# Reading a nanobody interface on a four helix bundle protein, edit by edit

The target is a four helix bundle protein from a bacterium of the candidate phyla, and the binder is a nanobody.

Target sequence: MESYKKLTTYILATIIFDLTIVFCRRWIDPKSRTTDQMIQAARSGKQNIAEGASVQSLESYIKLLGVTEGSQRELAADFEDFLRQRKLPIWEKDNPGVRRFRKFRAIWLKPNQPNTPNLPNSPVEAANMLLTFCQMETFLLKRQIEALKDKFVREGGFRENLFKKRLDYRHKTGTIQKAL

Starting nanobody: EVQLQASGGGLVQAGGSLRLSCAASGRTFSDDDVAWFRQAPGKEREFVTAIFLIFDFTSYTDSVKGRFTISRDNAKNTVYLEMNSLKPEDTAVYYCATRLLLYNLLDFSAEKYDYWGQGTQVTVSS

Backbone model:
């Protein structure tokens, strides 16, 4: 089983992509450039997580995840625009519907074939669901990026810890192991 | 580097209450994803409870449901475990832990957790 397919960010991005397709088919003009742009943003987000897992440069990986975060923010804005243009409410963070969407854990347990939830039949509920998922995705991507940066710093190359770190290493040998 | 510190253990009579704290320092490993584990003498470390704030999600092992409550203080970067109706079976060393990457949110296996606090002893007398 490939490790990136088990990442919560990848699973959620896949669900967002699948549901965005359904959303656009139900409520967006299929000939609209908006449909193409929304689907491409969702697809690009998912695929950049997968591509990032295969690059050898940590900097390149972090950069690709940053592009994914940007794509998810653009998609979130599209769902906000959908709601605003139809005079439908954007639900606040404490709305019972938003809290329910955050709790739907069955989706998160199937890393290879996410059990994508049914998109609600109500356009206000469907758009708020996808907006909530996009907001969760951007939060999780920020955390993944920070974790990767911390991993790089913690496991920083022995070669990059030149002479100026040698004295610091000796001072801390009793607490954190790094054999020379 | 993430540093975790579990505290608040002690000796308490059966039926009593305790509150454990897990304070985190360092960057990134927010207390959004903190788990409590416990280890009784002669037993393996077992999952007790976890919190994920972004998912509005808490999970409890069956033996503590309704008695234990996990929560977070946003201002203090601290996770709490409120333990009520304590039983002698709850006697253990309690540890808090966090993990770097989120794979399979409901896999609470101890090997999935990367950073561990020092344990705090809870002793429940009959």
């Amino acid at each position: 089983m490939e490790s990136y397919k088990k990442l919560t960010t990848y699973i959620l991005a896949t669900i967002i992509f699948d549901l965005t397709i359904v959303f656009c088919r139900r409520w967006i003009d299929p000939k609209s450039r908006t449909t193409d742009q929304m689907i491409q943003a969702a697809r690009s987000g998912k695929q950049n997580i997968a591509e990032g897992a295969s690059v050898q440069s940590l900097e390149s990986y972090i950069k690709l995840l940053g592009v994914t975060e940007g794509s998810q923010r653009e998609l979130a804005a599209d769902f906000e625009d959908f709601l605003r243009q139809r005079k439908l409410p954007i639900w606040e963070k404490d709305n019972p519907g938003v809290r329910r969407f955050r709790k739907f854990r069955a989706i998160w347990l199937k890393p290879n074939q996410p059990n994508t939830p049914n998109l609600p039949n109500s356009p206000v509920e469907a758009a708020n669901m996808l907006l909530t998922f996009c907001q969760m995705e951007t939060f999780l991507l920020k955390r993944q990026i920070e974790a990767l940066k911390d991993k790089f710093v913690r496991e920083g190359g022995f070669r990059e810890n030149l002479f100026k770190k040698r004295l610091d290493y000796r001072h801390k040998t009793g607490t954190i192991q790094k054999a020379l | 580097e993430v540093q975790l510190q579990a505290s608040g253990g002690g000796l308490v009579q059966a039926g009593g209450s305790l509150r454990l704290s897990c304070a985190a320092s360092g960057r990134t490993f927010s207390d959004d994803d903190v788990a409590w584990f416990r280890q009784a003498p002669g037993k393996e470390r077992e999952f007790v409870t976890a919190i994920f704030l972004i998912f509005d999600f808490t999970s409890y092992t069956d033996s503590v449901k309704g008695r234990f409550t996990i929560s977070r203080d946003n201002a203090k970067n601290t996770v709490y475990l409120e333990m009520n109706s304590l039983k002698p079976e709850d006697t253990a060393v309690y540890y808090c832990a966090t993990r770097l990457l989120l794979y399979n949110l409901l896999d609470f296996s101890a090997e999935k957790y990367d950073y561990w606090g020092q344990g705090t002893q809870v002793t429940v007398s009959s």

No laboratory measurement stands behind what follows: the structures and the binding outcomes are all computed, and whether any of these designs really binds is unknown. Residues are numbered sequentially along each chain, not by an antibody scheme.

## Trial 1: T28G/Y103A/N104I

The starting design is the first reference. In its CDR1, T28 packs against target E146. In CDR3, Y103 lies against target K6 and L7, while its neighbor N104 makes only marginal contact with K6. The edits remove the side chain at 28, cut the tyrosine back to a methyl group, and turn a polar asparagine into a greasy isoleucine. Can the interface absorb all three?

Result: The triple edit is predicted to impair binding severely, and the reference stays. The model offers no dependable placement for the new residues, so their contacts can't be read. One plausible contributor is the loss of tyrosine's broad ring beside K6 and L7, though the three edits can't be separated.

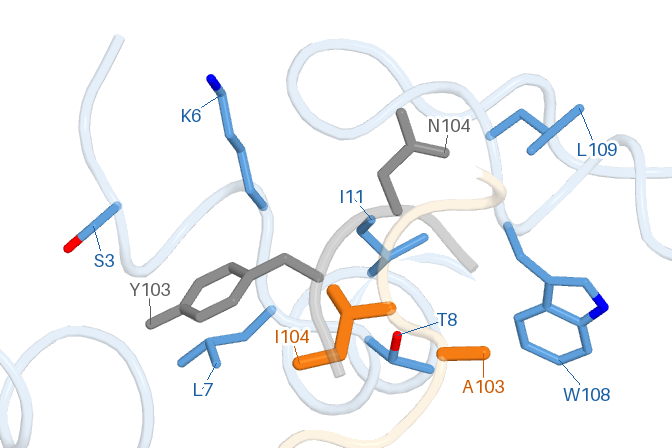
Y103A and N104I near target K6, L7 and W108, with the old side chains in gray, the new ones in orange and the target's residues in blue. In every panel, a dashed line is a polar contact in that particular model; the text follows the consensus of the predictions, so the two can differ.

## Trial 2: T28F/F55L/Y115F

T28 again starts against target E146. F55, in CDR2, packs on target W108, M136 and L140, a largely hydrophobic surface. Y115, late in CDR3, hydrogen-bonds to target R154 and packs on it. The edits add a ring at 28, swap a ring for a branched chain at 55, and remove only the hydroxyl at 115. Does the interface need these exact side chains?

Result: The calculation strongly disfavors this combination, so the reference is unchanged. No trustworthy pose emerges for the edited residues. Phenylalanine cannot make the hydrogen bond that tyrosine's hydroxyl can, and leucine lacks the flat ring that suits W108; either may contribute, but the trial doesn't say which matters.

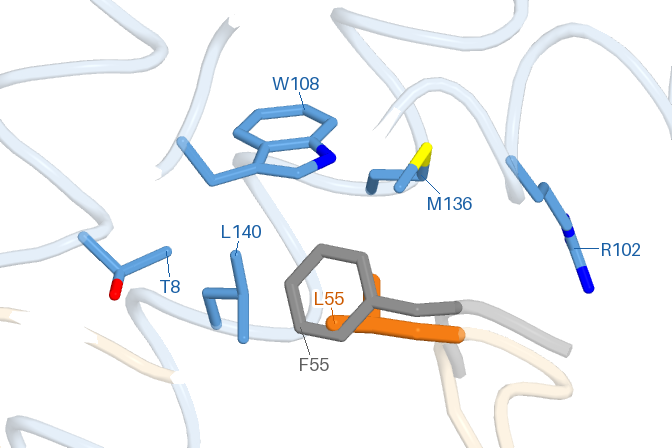
F55L beside target W108, M136 and L140.

## Trial 3: I54K

I54 sits next to F55 in CDR2 and packs on target F139. Lysine is longer and carries a positive charge at its tip. Is that reach worth more than isoleucine's compact, oily shape?

Result: This single edit is predicted to diminish binding greatly, and the reference keeps I54. The lysine has no reliably modelled position. The likely reason is polarity: a charged group gains little from an aromatic, nonpolar neighborhood and pays a price for giving up water.

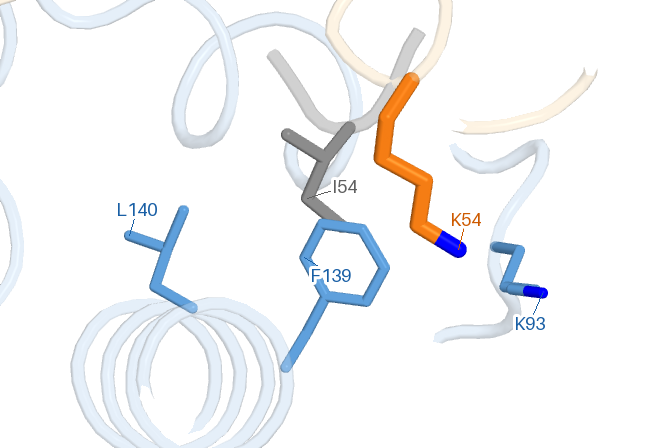
I54K beside target K93, F139 and L140.

## Trial 4: S30E/D31E/L105I

S30 and D31 are CDR1 residues with no lasting contact to the target. L105, in CDR3, packs on target W108. The edits give position 30 a negative charge, lengthen the acidic side chain at 31, and exchange leucine for its isomer at 105. What do two glutamates and a reshaped hydrophobic residue do?

Result: The combination is predicted to improve binding by a large margin. It becomes the reference, carrying E30, E31 and I105 forward. In its model, I105 still packs on W108, and neither glutamate holds a steady contact. The site is rich in target arginines and lysines, so added negative charge may help at a distance, but the contacts alone don't explain the gain or assign it to one edit.

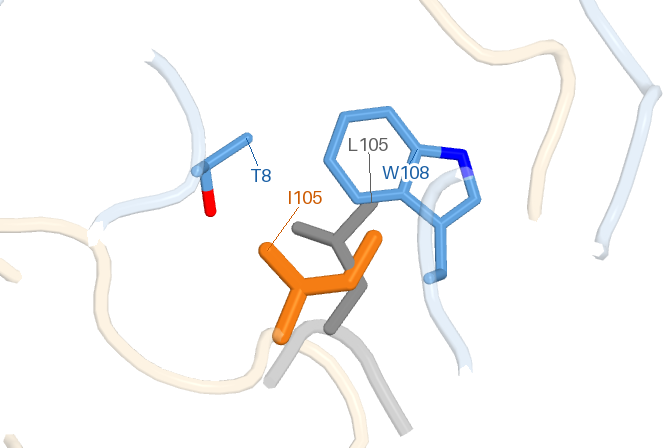
L105I beside target T8 and W108.

## Trial 5: L100R

In the new reference, L100 of CDR3 packs on target A147. Arginine could reach farther, toward the acidic target residue D150, but target R143 is also nearby. Which neighbor matters more?

Result: L100R is predicted to impair binding strongly, and the reference stays. The new arginine does form a salt bridge with D150, and it packs on R143, E146 and A147. It also brings its positive charge close to that of R143. This repulsion, together with the cost of burying a charge, may outweigh the new salt bridge.

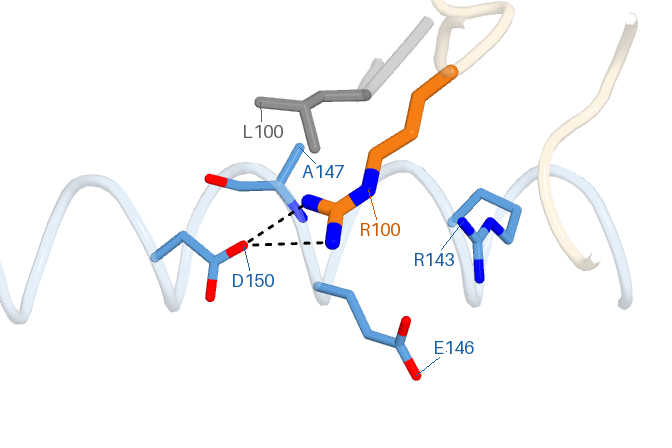
L100R among target R143, E146, A147 and D150.

## Trial 6: F29L/F55A/Y103R

F29, in CDR1, packs on target R143 and E146. F55 now packs on target T8, W108 and M136, and Y103 on target E2, K6 and L7. The edits trade one ring for leucine, shrink another to alanine, and replace the tyrosine with a charged arginine. How much of this aromatic surface can be given up?

Result: The calculation disfavors the triple edit by a wide margin; the reference is retained. The modelled placements are too uncertain to interpret. Alanine leaves little hydrophobic surface to cover W108 and M136, which is a reasonable partial explanation, but the shares of the three edits remain unknown.

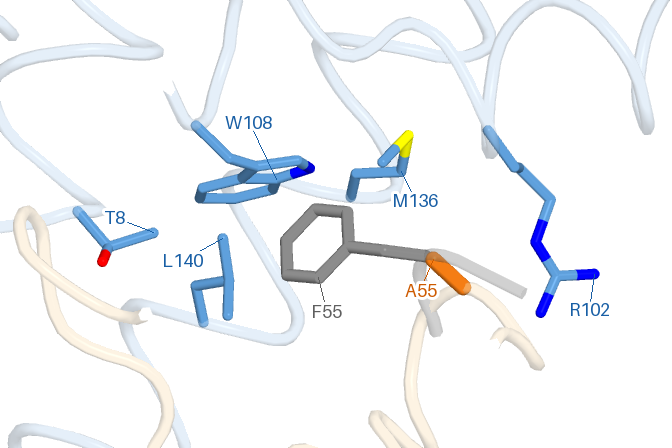
F55A beside target T8, W108 and M136.

## Trial 7: R27I/I54T/L106F

R27, in CDR1, forms a salt bridge with target D150. I54 packs on target M136 and F139, while its backbone hydrogen-bonds to target R102. L106, in CDR3, packs on target W108. The edits remove a charge, introduce a small polar side chain, and add a ring. Do these three positions tolerate a change of character?

Result: Binding is predicted to fall sharply, and the reference is kept. The edited side chains can't be placed with confidence. Isoleucine cannot replace arginine's salt bridge, and threonine offers less nonpolar surface than isoleucine; both losses fit the outcome, without proving which drives it.

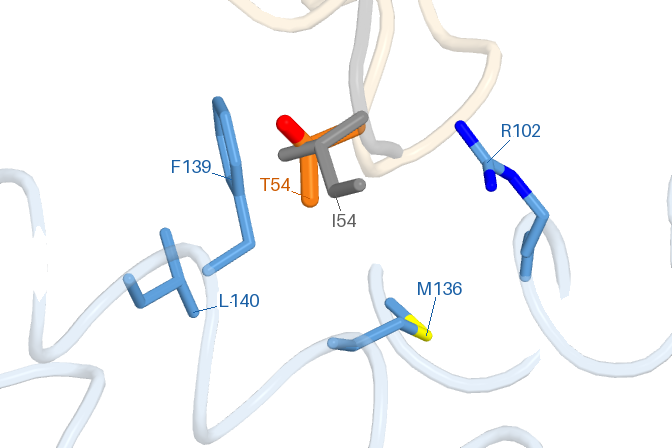
I54T beside target R102, M136 and F139.

## Trial 8: F29L/R99F/Y115R

F29 packs on target R143 and E146. The binder's own R99, in CDR3, uses its backbone to hydrogen-bond to target R143. Y115 now hydrogen-bonds to target D150. The edits put leucine at 29, a ring at 99, and a positive charge at 115. Could an arginine at 115 serve D150 better than the tyrosine does?

Result: The set is predicted to diminish binding heavily, so the reference doesn't move. F99 keeps the backbone hydrogen bond and adds packing on R143, but L29 and R115 have no steady contact. Binder D114 gains a salt bridge with target R154, while L102 loses its backbone hydrogen bond to target T8. The lost tyrosine bond to D150 may be part of the problem, though no edit is isolated.

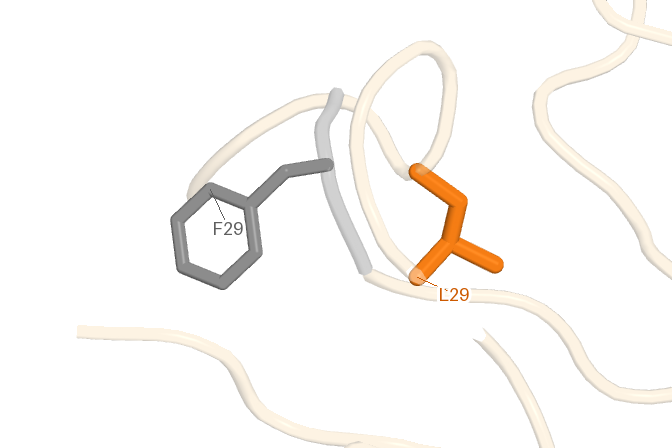
F29L, with no target residue close enough to be drawn.

## Trial 9: I54D/Y103M/I105W

I54 packs on target M136 and F139, Y103 on target E2, K6 and L7, and I105 on target W108. The edits bring a negative charge to 54, a flexible thioether chain to 103, and a large ring system to 105. Can a bigger aromatic at 105 make up for changes elsewhere?

Result: The calculation comes out strongly against the combination, and the reference stands. None of the new residues has a dependable pose. Aspartate's charge is a poor match for the nonpolar surface of M136 and F139, a likely contributor, but the effects of Y103M and I105W can't be disentangled from it.

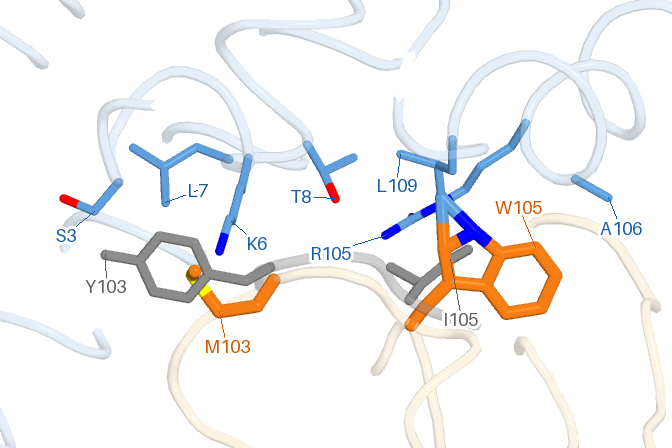
Y103M and I105W near target K6, L7, T8 and R105.

## Trial 10: F29L

This edit has appeared twice in company; here it stands alone. F29 packs on target R143 and E146, and leucine is smaller and has no ring. Does the phenylalanine earn its place?

Result: F29L is predicted to improve binding, a clear gain though not described as a large one. L29 is carried forward in the new reference. Oddly, the leucine hardly meets R143 and drops the packing on E146, so direct contacts don't explain the benefit. The trial does suggest that F29L alone was not what sank the earlier combinations.

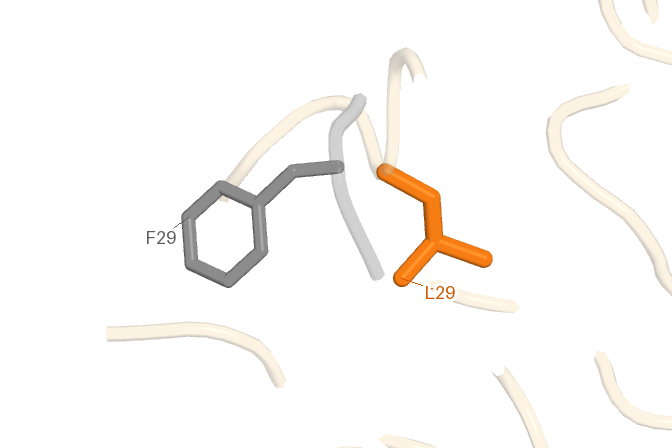
F29L, with no target residue close enough to be drawn.

## Trial 11: I54L

I54 packs on target M136 and F139 and hydrogen-bonds through its backbone to target R102. Leucine has the same atoms in a different branching pattern. Does shape alone matter here?

Result: I54L is predicted to boost binding clearly, and L54 joins the reference. The backbone hydrogen bond and both packing partners remain, and the side chain now also packs on target L140. That extra hydrophobic contact is the likeliest reason. Nearby, D32 gains packing on F139 and L53 gains a backbone hydrogen bond to R102.

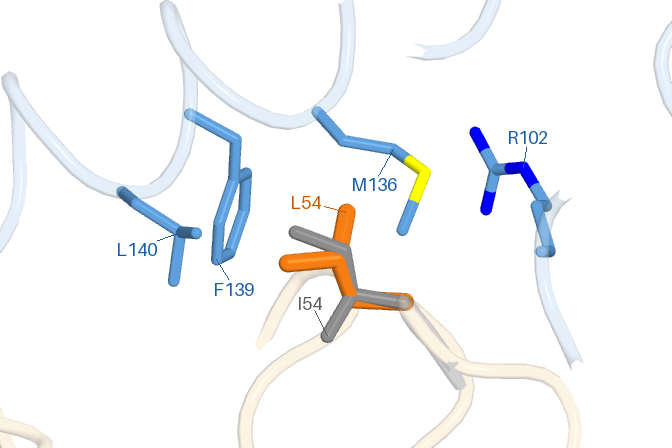
I54L beside target R102, M136, F139 and L140.

## Trial 12: L54K

L54 now packs on target M136, F139 and L140. Lysine was tried here in the starting design; the surroundings have since changed. Does the new context make room for a positive charge?

Result: Again, lysine at 54 is predicted to impair binding severely, and L54 stays. No reliable pose is found for it. The same inference holds: a charged side chain is badly suited to this nonpolar patch.

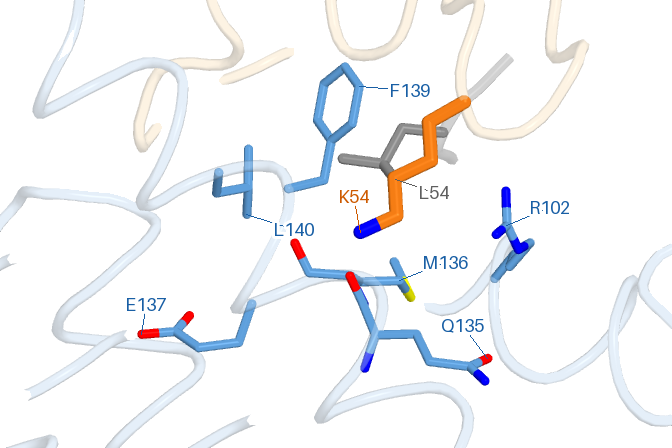
L54K near target R102, M136, F139 and L140.

## Trial 13: L100R

L100 now packs on target R143, E146 and A147. Arginine returns to this position in the updated reference. Will its possible link to target D150 count for more this time?

Result: The calculation strongly disfavors it once more, leaving L100 in place. R100 gains the salt bridge with D150 and keeps packing on A147, but the binder pays elsewhere: R27 loses its salt bridge with target E146, and E30 loses its own with target R143. One new ion pair probably doesn't repay that disruption.

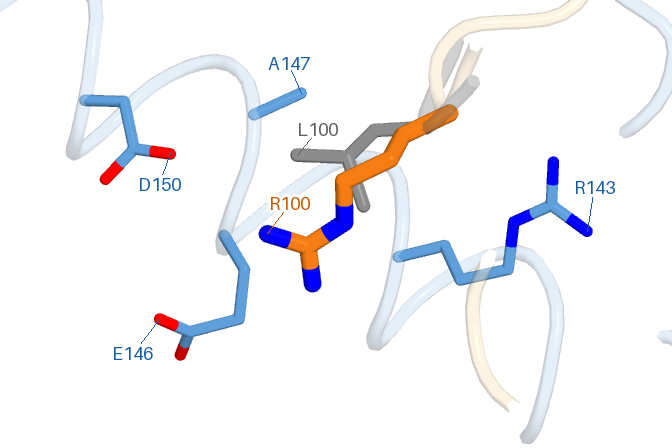
L100R among target R143, E146, A147 and D150.

## Trial 14: E30D

In the current reference, E30 packs on target F139 and forms a salt bridge with target R143. Aspartate keeps the charge on a shorter side chain. Is the extra length needed?

Result: E30D is predicted to leave binding about the same, so the reference keeps E30. D30 still packs on F139 but no longer makes the salt bridge, plausibly because it is shorter. That bridge therefore seems to contribute little by itself.

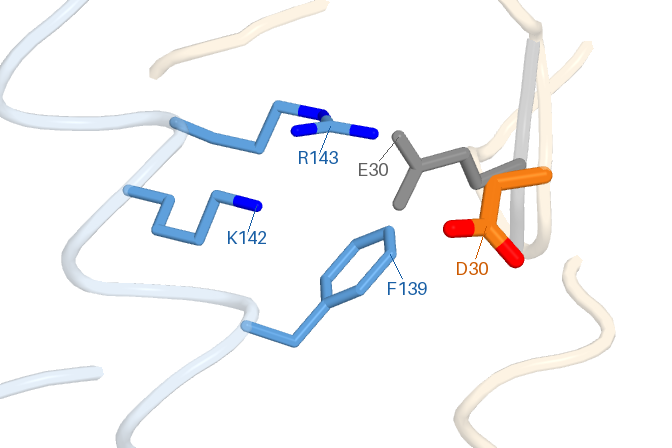
E30D beside target F139, K142 and R143.

## Trial 15: E30D/E31D/L54F

E30 comes with the contacts just described. E31 forms salt bridges with target K93 and R102 and packs on F139; L54 packs on target M136, F139 and L140. The edits shorten both acids and place a ring at 54. Can the hydrophobic patch use an aromatic residue while the acids pull back?

Result: The combination is predicted to impair binding greatly, and the reference remains. The model gives no firm placement for the new residues. Since E30D alone was nearly neutral, suspicion falls on E31D, L54F or their interplay. A shorter acid at 31 may reach K93 and R102 less well, but this remains unproven.

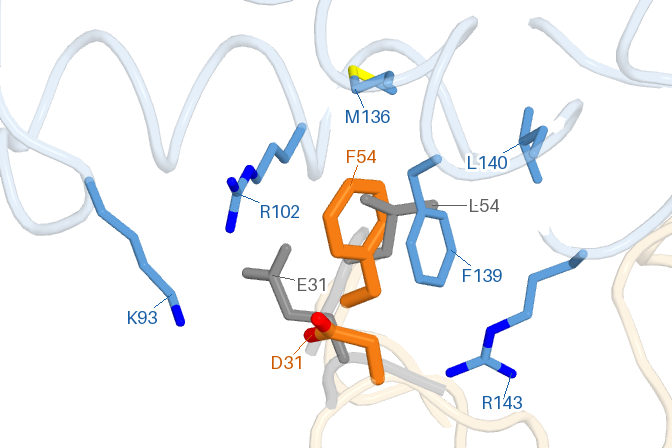
L54F and E31D near target K93, R102, M136 and F139.

## The design that comes out ahead

The best design overall is the reference set in trial 11, carrying F29L/S30E/D31E/I54L/L105I. It is predicted to bind far better than the starting nanobody.

Final nanobody: EVQLQASGGGLVQAGGSLRLSCAASGRTLEEDDVAWFRQAPGKEREFVTAIFLLFDFTSYTDSVKGRFTISRDNAKNTVYLEMNSLKPEDTAVYYCATRLLLYNILDFSAEKYDYWGQGTQVTVSS

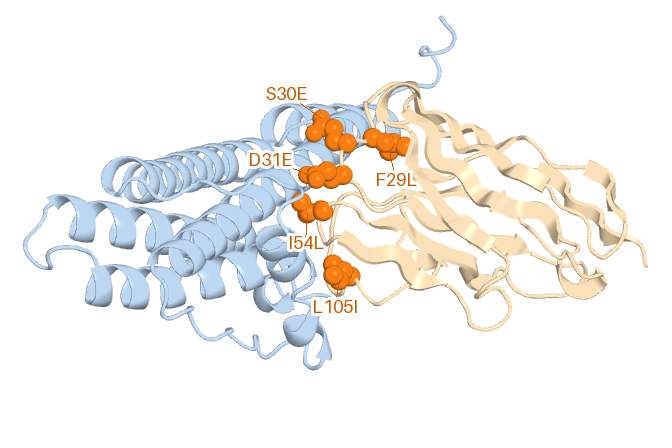
The whole final complex, with the target in pale blue, the binder in pale orange and the side chains that differ from the start as orange spheres.

## What this target wants from a binder

The predictions favor a hydrophobic center framed by well-placed charge. Position 54 gives the clearest lesson: leucine beats isoleucine against target M136, F139 and L140, and lysine fails in two contexts. Threonine, aspartate and phenylalanine also appear there only in losing combinations, so they are doubtful rather than individually excluded.

Keep F55 over target W108, M136 and L140, and Y103 beside K6 and L7; every set that replaced either one lost, though always alongside other edits. At 105, isoleucine packs well on W108 and belongs to a winning set, but its own share is unknown. At 100, keep leucine: arginine fails twice, despite reaching D150.

Around the rim, acidic residues at 30 and 31 suit the target's positive charges, with either acid acceptable at 30. Y115 and R27 are sensible to keep for their polar and charged contacts, on less certain evidence. Leucine is favored at 29, for reasons the contacts don't show.

Above all, avoid putting charge into the hydrophobic patch, and don't assume that a new salt bridge pays for what it displaces.